Scientist: The target is a DUF1842 domain-containing protein from Mycobacterium sp.: MNPETPGLHPHYTLICDDVRLELGNRFSLIGVFQNIVTAQLPISLVKLAAVTYWHGQGTGAAQVRVVSPDRTEVIVISEPTTIDLPAGGFTHNVVLFVNVALQREGTYWVQTLLDSKVVGEVPFSVVLQQPESA

The starting antibody Fv has heavy (HC) and light (LC) chains, each numbered sequentially: VH: QVQLVQSGAELKKPGSSVKVSCKASGYTFTNSAMNWVKQAPGQGLEWIGRIRVRYGETHYNQDFKDKATLTVDKSTNTAYMELSSLRSEDTAVYYCARHILDEGIDWGQGTLVTVSS VL: DIQMTQSPSTLSASVGDRVTITCKASENIYALVSWYQQKPGKAPKLLIYGADDLKTGVPSRFSGSGSGTDFTLTISSLQPDDFATYYCGQEFSRKSTFGQGTKVEVK

Structure prediction before any mutation:
């Protein structure tokens, strides 16, 4: 990514179970994950957090959404949040979803949107794994 | 390049059934939904239903739930729509139409189904 | 179900005219709207997706705009090839719905 290119750019997104605000305007990422192993489907995640690090210059409306493995359904989408950065600016954008229902195993996509356009994505997997018979 | 190639025109008698095929190429078939759309002569576009290719999961317009059955064959990248108990009002052009989130709908060339005595 | 209401139903225009067609969704669909062109005896053809993204191969005189519930298709300078019926459609819900169509015809 070229930092001299005009606009806002997502540098990375981490997905985790929770985010806590700490003293001094820091935050902790709790339970960073890339896969979920479950004995049954559907499941509902109590919380799902997405933390995106933005850099660049400009103003835009950011959203995060979770997309089904077959890319035909939006599972959850955040309300727009304004990202407004001066030249050479950086910030984190934190989105927390609650009660996220996952119906199917497979690779889900956590997509970052800027002004309603997909500008990045990270995957996580859901794997159905039945207990062995006794 | 996305291509949806439908089976040829059908001439059917009332009471019979017809199965229209739609062969897909140029994209990952299982990362899509296939829609079917009816256009009666001189009319607009009427959504029949869709099938999520990977899961076989279907959703139907209420008006077509007893008329149309949607299936897929993932091994041949082909979607099917079967129309049952054909009547004269089923005479129309039927389109398959591929849907992927944020890409709009790409259409097949259409299949004319004519129902007459 | 999400209703898509197009306006106008019929539009008479001359070559060179700027043509504007509107589409209103019954609820917020963000930018998940597409525009299609259909000529008699032909399948619909995708022009614009995501409210304003031009499909590859579509002339630049076509443009789209809007978000939320109100969307517009614009043809900046109408050409003879552009006399056709235009439809909007939403991609937000599982049940696709289409506007009733706008016929653009020779004045």
């Amino acid at each position: 990514m070229n930092p001299e290119t005009p606009g806002l750019h997502p540098h990375y997104t981490l997905i985790c179970d929770d985010v806590r605000l700490e003293l001094g305007n820091r935050f902790s990422l709790i339970g960073v994950f890339q896969n979920i192993v479950t004995a049954q489907l559907p499941i509902s995640l109590v919380k799902l957090a997405a933390v995106t690090y933005w850099h660049g210059q400009g103003t835009g409306a950011a959203q995060v959404r979770v997309v089904s493995p077959d890319r035909t359904e939006v599972i959850v989408i955040s309300e727009p949040t304004t990202i407004d950065l001066p030249a050479g600016g950086f910030t984190h954008n934190v989105v927390l979803f609650v009660n996220v229902a996952l119906q199917r195993e497979g690779t889900y996509w956590v997509q970052t949107l800027l002004d309603s356009k997909v500008v990045g994505e990270v995957p996580f997997s859901v794997v159905l794994q039945q207990p062995e018979s006794a | 390049q996305v291509q949806l190639v439908q089976s040829g025109a059908e001439l059917k008698k009332p009471g019979s059934s017809v199965k229209v095929s739609c062969k897909a190429s140029g994209y990952t078939f299982t990362n899509s939904a296939m829609n079917w759309v009816k256009q009666a002569p001189g009319q607009g576009l009427e959504w029949i239903g869709r099938i999520r290719v990977r899961y076989g999961e279907t959703h139907y317009n209420q008006d077509f739930k007893d008329k149309a059955t949607l299936t897929v064959d993932k091994s041949t990248n082909t979607a099917y729509m079967e129309l049952s108990s054909l009547r004269s009002e089923d005479t129309a052009v039927y389109y398959c139409a591929r849907h992927i989130l944020d890409e709009g709908i790409d259409w097949g060339q259409g299949t004319l189904v004519t129902v007459s005595s | 179900d999400i209703q898509m209401t197009q306006s106008p139903s019929t539009l008479s225009a001359s070559v060179g005219d700027r043509v504007t067609i509107t589409c209103k969704a019954s609820e917020n669909i963000y930018a998940l709207v597409s525009w299609y062109q259909q000529k008699p005896g032909k399948a619909p053809k995708l022009l614009i997706y995501g409210a304003d993204d031009l499909k590859t191969g579509v002339p630049s005189r076509f443009s789209g705009s809007g978000s939320g519930t109100d969307f517009t298709l614009t043809i900046s300078s109408l050409q003879p090839d552009d006399f056709a019926t235009y439809y909007c459609g939403q991609e937000f819900s599982r049940k696709s719905t289409f506007g009733q169509g706008t016929k653009v015809e020779v004045k």

Colleague: All the structures and binding effects here are computed predictions, not measurements.

Scientist: What does LC Leu32 to Phe, in CDR-L1, do?

Colleague: Computed binding goes up, and this variant becomes the current lead. The leucine has no stable contact, whereas the phenylalanine rests against target Ile77, Leu113 and Ser116. The larger ring probably reaches a mostly hydrophobic patch that leucine misses. LC Tyr30 also gains a hydrogen bond to target Glu79 and packing against Pro80, although HC Leu101 loses its backbone hydrogen bond with target Arg71.

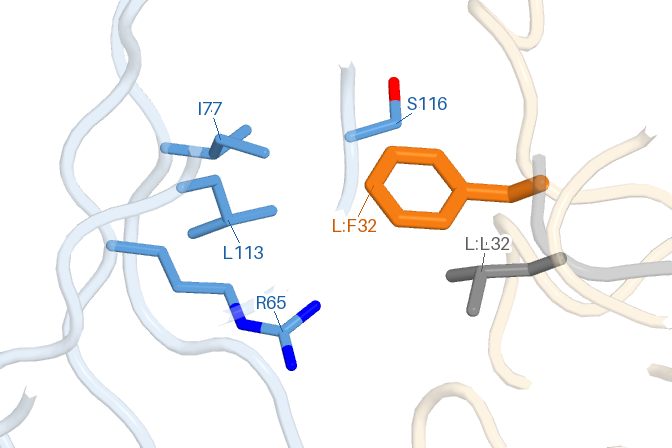
LC Leu32 to Phe, with the old side chain gray, the new one orange, and target Arg65, Ile77, Leu113 and Ser116 blue. The close-ups each come from a single predicted structure, whose polar contacts are dashed; only those that persist from model to model count as bonds in the text.

Scientist: What about HC Ala33 to Leu and Leu101 to Phe, with LC Gly50 to Arg and Asp53 to Gly?

Colleague: Computed binding goes down sharply. In the current lead, HC Ala33 sits against target Thr72, HC Leu101 against target Val67, Arg71 and Val74, and LC Asp53 pairs with target Lys117, which LC Gly50 grazes. Larger side chains may crowd the site, and arginine may repel that lysine, but the variant has no reliable pose to check.

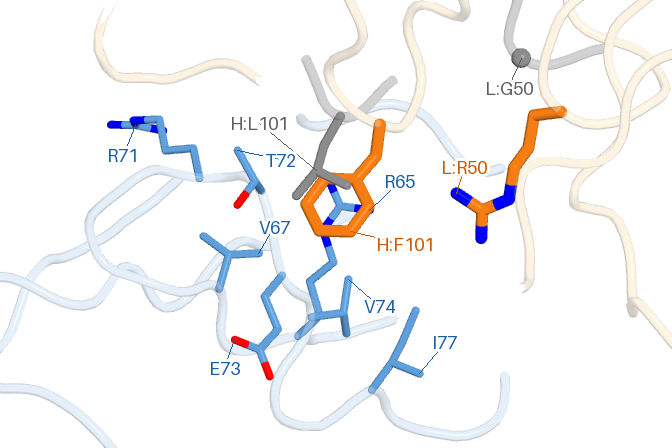
HC Leu101 to Phe and LC Gly50 to Arg, with target Arg65, Val67, Arg71 and Val74.

Scientist: And HC Ser32 to Tyr, in CDR-H1?

Colleague: That sends computed binding far down. The serine only brushes target Asp70 and Thr72, and the variant cannot be placed with confidence. Such light contact explains little, though the ring may be too large for this loop's shape.

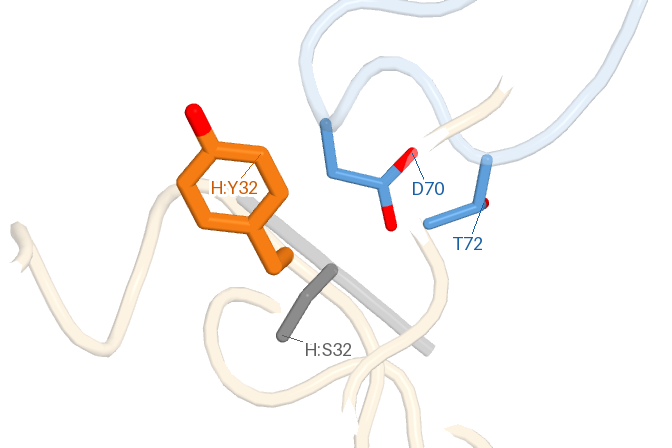
HC Ser32 to Tyr, with target Asp70 and Thr72.

Scientist: How does HC Leu101 to Gln, in CDR-H3, fare?

Colleague: Computed binding stays about level, so the current lead keeps leucine. Packing against target Val67, Arg71 and Val74 gives way to a hydrogen bond with Gln111, while LC Ala31 gains a backbone hydrogen bond to target Ser116. The polar gains seem to offset the lost packing.

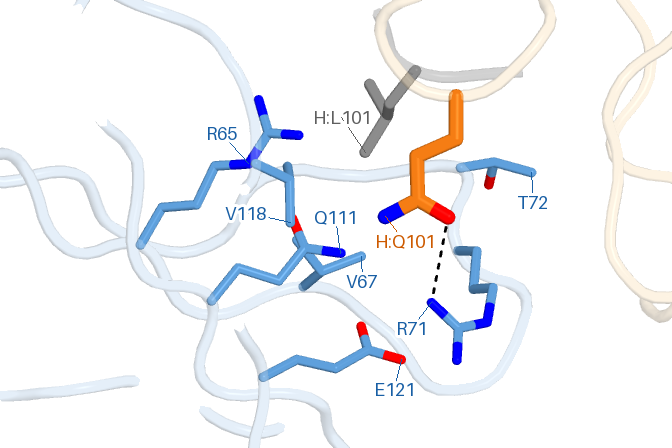
HC Leu101 to Gln, with target Val67, Arg71 and Gln111.

Scientist: Suppose HC Leu101 to Glu and Asp102 to Trp come with LC Tyr30 to Ser and Asp52 to Trp.

Colleague: Computed binding goes down a long way, and no dependable pose emerges. The edits remove the acids that pair HC Asp102 with target Arg65 and LC Asp52 with target Lys117. They also remove the tyrosine lying on target Pro80 and put a charge beside the target's valines. Any of these could contribute.

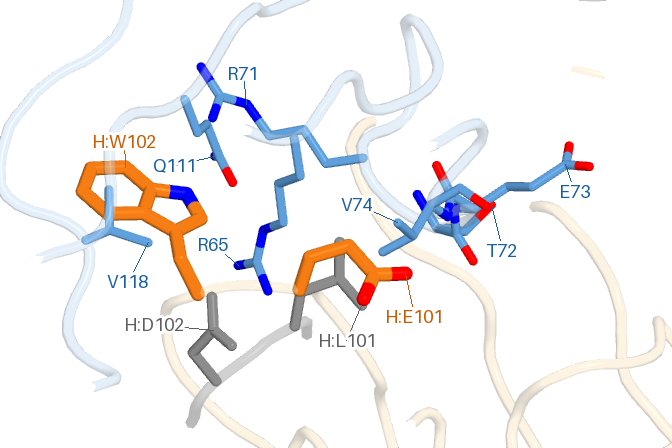
HC Leu101 to Glu and Asp102 to Trp, with target Arg65, Arg71 and Val74.

Scientist: What happens with HC Thr30 to Glu and Arg54 to Glu?

Colleague: Down goes computed binding, by a wide margin. HC Thr30 in CDR-H1 skims target Asp70, and HC Arg54 in CDR-H2 leans on it. New acids near that aspartate would plausibly repel it, although the variant's placement is too uncertain to show this.

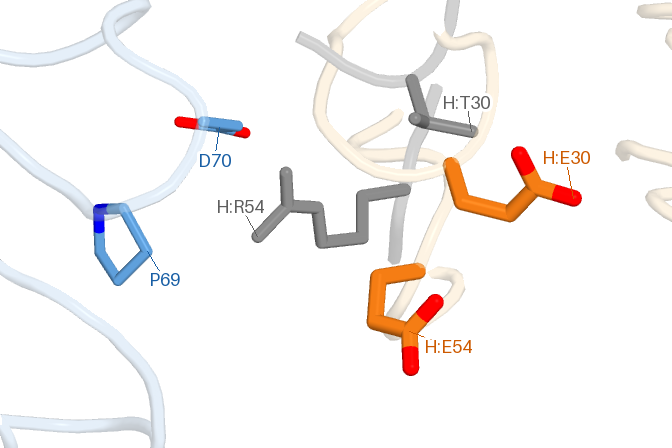
HC Arg54 to Glu and Thr30 to Glu, with target Pro69 and Asp70.

Scientist: Take HC Asn31 to Ser, Arg54 to Tyr and Glu57 to Lys, plus LC Phe32 to Thr.

Colleague: Computed binding goes down heavily, with no trustworthy pose. HC Glu57 forms a salt bridge with target Arg104, which lysine would turn into a meeting of like charges. Threonine at LC 32 is probably too short to cover target Ile77 and Leu113. The other edits alter the surroundings of target Asp70, so the cause cannot be isolated.

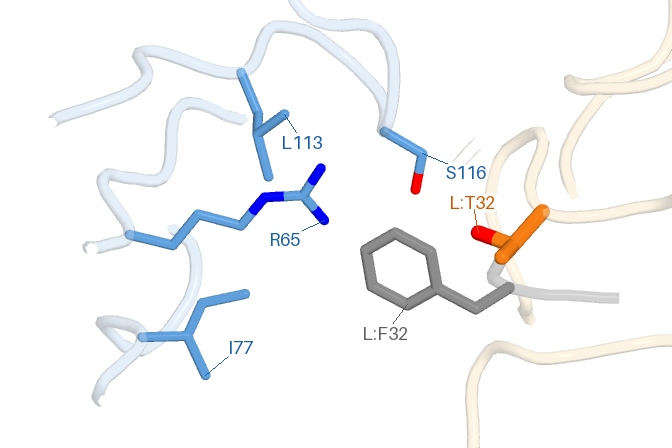
LC Phe32 to Thr, with target Ile77, Leu113 and Ser116.

Scientist: What about HC Ser32 to Asp?

Colleague: Computed binding goes far down, and the pose is unresolved. Repulsion from target Asp70 is conceivable, but uncharged tyrosine is also costly here. A need for a small, neutral residue would fit both results.

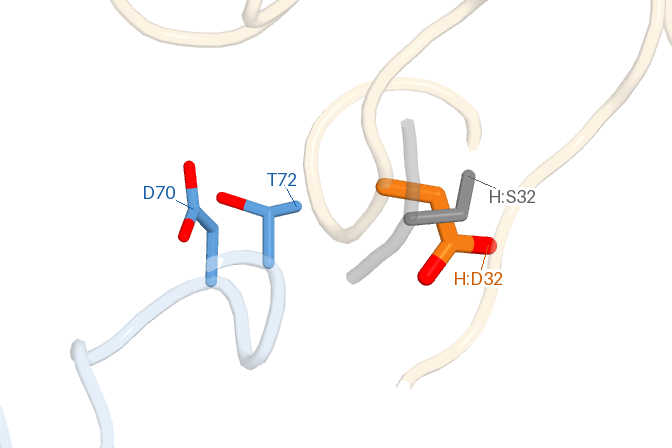
HC Ser32 to Asp, with target Asp70 and Thr72.

Scientist: And HC Tyr55 to Thr with LC Asp52 to Val?

Colleague: Together they take computed binding down steeply. The CDR-H2 tyrosine lies against target Asp70 and Arg104, and the CDR-L2 aspartate pairs with target Lys117. Threonine offers less surface and valine no charge, so both contacts may suffer, though the variant has no settled pose.

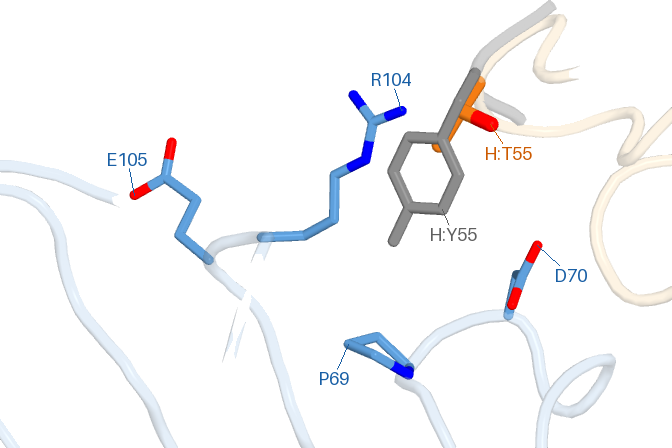
HC Tyr55 to Thr, overlaid on the current lead's pose, with target Asp70 and Arg104.

Scientist: How about HC Ala33 to Glu and Tyr55 to Leu, with LC Tyr30 to Asp and Arg94 to Thr?

Colleague: Computed binding goes down greatly, leaving no convincing arrangement. LC Arg94 in CDR-L3 supplies a salt bridge to target Glu73 that threonine cannot make, and aspartate at LC 30 could repel target Glu79. The HC edits may also disturb packing against target Thr72, Asp70 and Arg104.

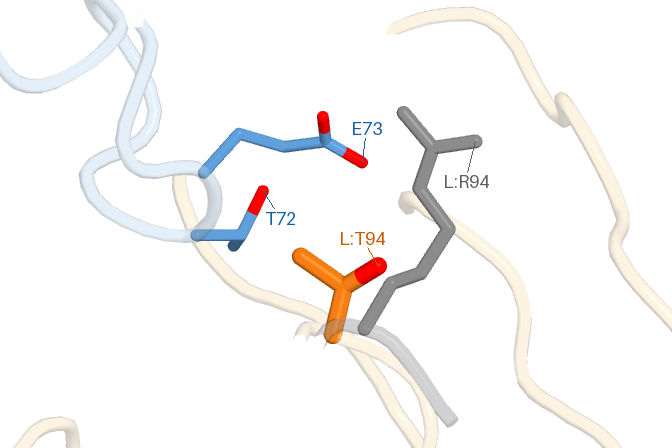
LC Arg94 to Thr, overlaid on the current lead's pose, with target Thr72 and Glu73.

Scientist: What comes of HC Tyr55 to Gly and LC Tyr30 to Phe?

Colleague: Computed binding goes down a great deal, and the pose is uncertain. Phenylalanine lacks the hydroxyl that presumably bonds to target Glu79, while glycine removes the ring covering target Asp70 and Arg104. Each replacement of HC Tyr55 accompanies a large drop, but always alongside other edits.

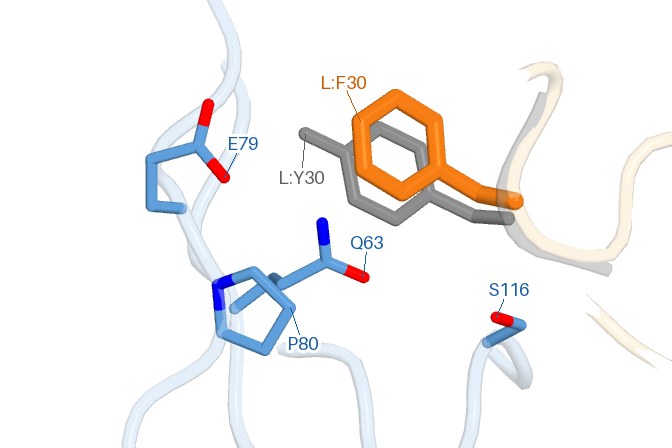
LC Tyr30 to Phe, overlaid on the current lead's pose, with target Glu79 and Pro80.

Scientist: And HC Ile100 to Thr with Leu101 to Val, in CDR-H3?

Colleague: Computed binding goes up, and both edits join the current lead. HC Thr100 touches target Arg71, where isoleucine has no lasting contact. HC Val101 keeps leucine's partners, adds packing against target Arg65, Thr72 and Glu73, and makes backbone hydrogen bonds with Arg65 and Arg71. HC Asp102 gains a salt bridge to target Arg71 and a hydrogen bond to Gln111, and the backbones of HC Ser32 and target Asp70 now bond. Shorter side chains may let the loop settle closer, though neither edit can be credited alone.

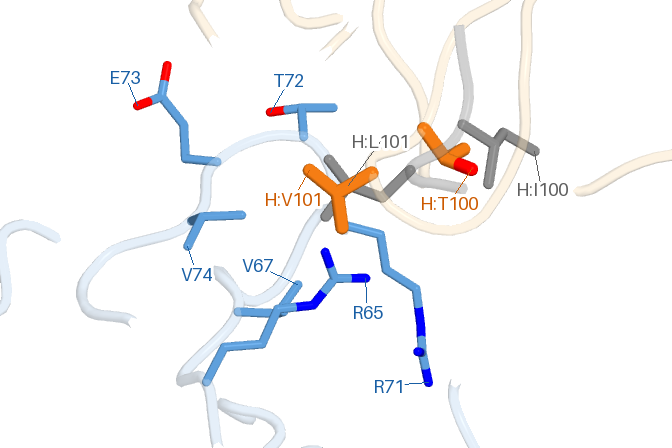
HC Leu101 to Val and Ile100 to Thr, with target Arg65, Val67 and Arg71 through Val74.

Scientist: Consider HC Arg52 to Lys, Val101 to Ala and Asp102 to Tyr, with LC Ala31 to Tyr.

Colleague: Computed binding goes down sharply, without a credible pose. HC Arg52 forms a salt bridge with target Asp70 and a hydrogen bond with Thr72, a combination lysine may not reproduce. Alanine offers less packing than valine, tyrosine at HC 102 drops the charge facing target Arg71, and tyrosine at LC 31 may crowd target Ser116. Their separate effects are unknown.

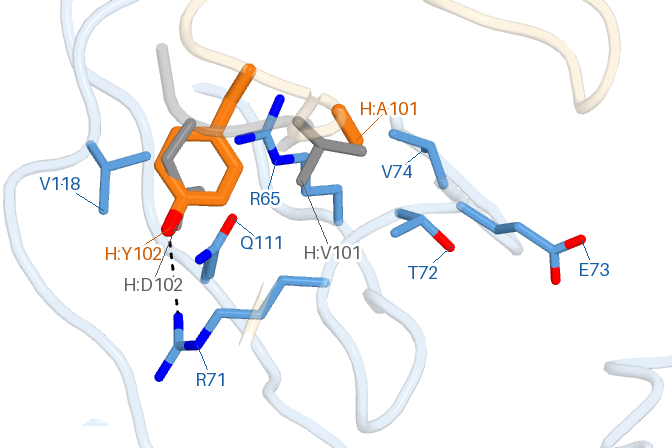
HC Val101 to Ala and Asp102 to Tyr, with target Arg65, Arg71, Val74 and Gln111.

Scientist: What about HC His99 to Phe and Ile105 to Leu, with LC Ala31 to Gly and Asp53 to Gly?

Colleague: With these, computed binding goes up, making this the current lead. HC Phe99 in CDR-H3 presses against target Thr72, which histidine only grazes, and LC Gly31 turns a faint contact with target Ser116 into a backbone hydrogen bond. HC 105 has no stable contact either way. LC Gly53 gives up a salt bridge to target Lys117, but LC Asp52 keeps its own, and framework LC Tyr49 now lies against that lysine. HC Arg50 loses its bonds to target Thr72 and Glu73.

The gains apparently outweigh the losses, with no single edit isolated. LC Asp53 to Gly also appears in an earlier variant that fares badly, a reminder that a group's result need not apply to each member.

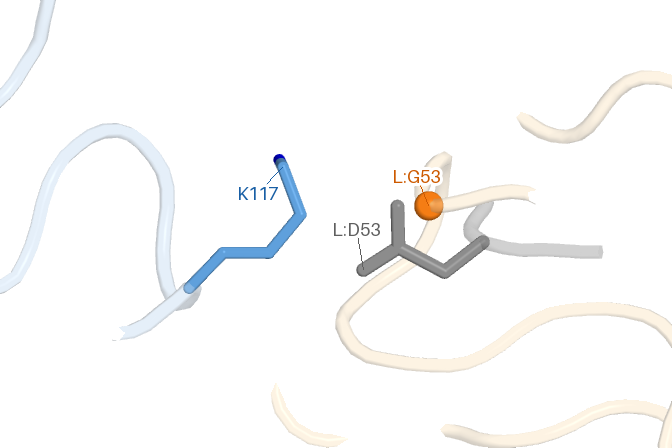
LC Asp53 to Gly, with target Lys117.

Scientist: What does HC Asn31 to Thr, in CDR-H1, do?

Colleague: Computed binding is essentially unchanged, and asparagine stays. Either residue only skims target Pro69, Asp70 and Arg71, so this polar swap probably has little to gain or lose.

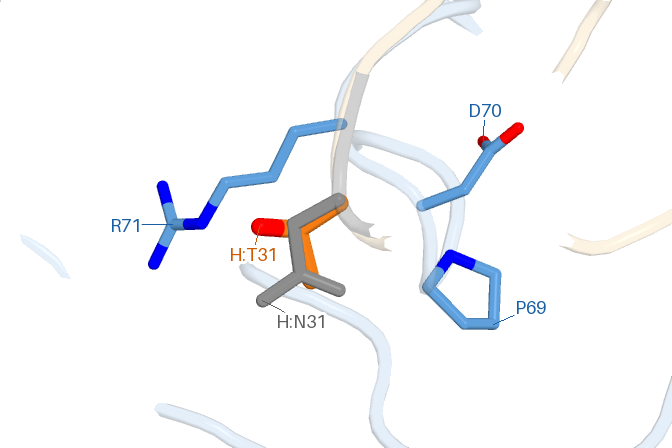
HC Asn31 to Thr, with target Pro69, Asp70 and Arg71.

Scientist: Where does that leave the design?

Colleague: The current lead is the best overall, with computed binding far above the start and a confidently predicted interface. It carries HC Phe99, Thr100, Val101 and Leu105, with LC Gly31, Phe32 and Gly53: VH: QVQLVQSGAELKKPGSSVKVSCKASGYTFTNSAMNWVKQAPGQGLEWIGRIRVRYGETHYNQDFKDKATLTVDKSTNTAYMELSSLRSEDTAVYYCARFTVDEGLDWGQGTLVTVSS VL: DIQMTQSPSTLSASVGDRVTITCKASENIYGFVSWYQQKPGKAPKLLIYGADGLKTGVPSRFSGSGSGTDFTLTISSLQPDDFATYYCGQEFSRKSTFGQGTKVEVK

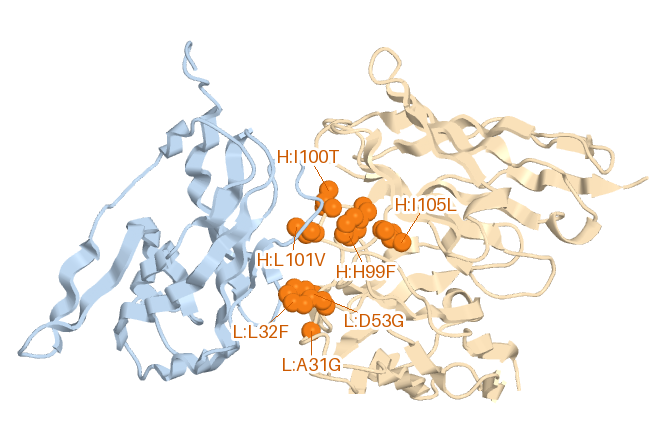
The final complex, with the target pale blue, the binder pale orange, and side chains that differ from the start as orange spheres.

Scientist: What does this target want from a binder?

Colleague: The predictions favor a close fit around the target loop from Asp70 to Val74, with compact Val at HC 101 and with HC Phe99 and Ala33 against target Thr72. Complementary charges surround that fit. HC Arg52 and LC Arg94 meet target Asp70 and Glu73 respectively, HC Asp102 meets target Arg65 and Arg71, HC Glu57 meets target Arg104, and LC Asp52 meets target Lys117.

They also favor aromatic rings, most clearly LC Phe32 on target Ile77 and Leu113. HC Tyr55 on target Asp70 and Arg104, and LC Tyr30 on target Glu79 and Pro80, look worth keeping, as does the backbone bond from LC Gly31 to target Ser116.

They disfavor a bulky or acidic residue in place of HC Ser32. Less certainly, since those edits come in groups, they disfavor adding acids near target Asp70 or stripping away aromatic packing and salt bridges together.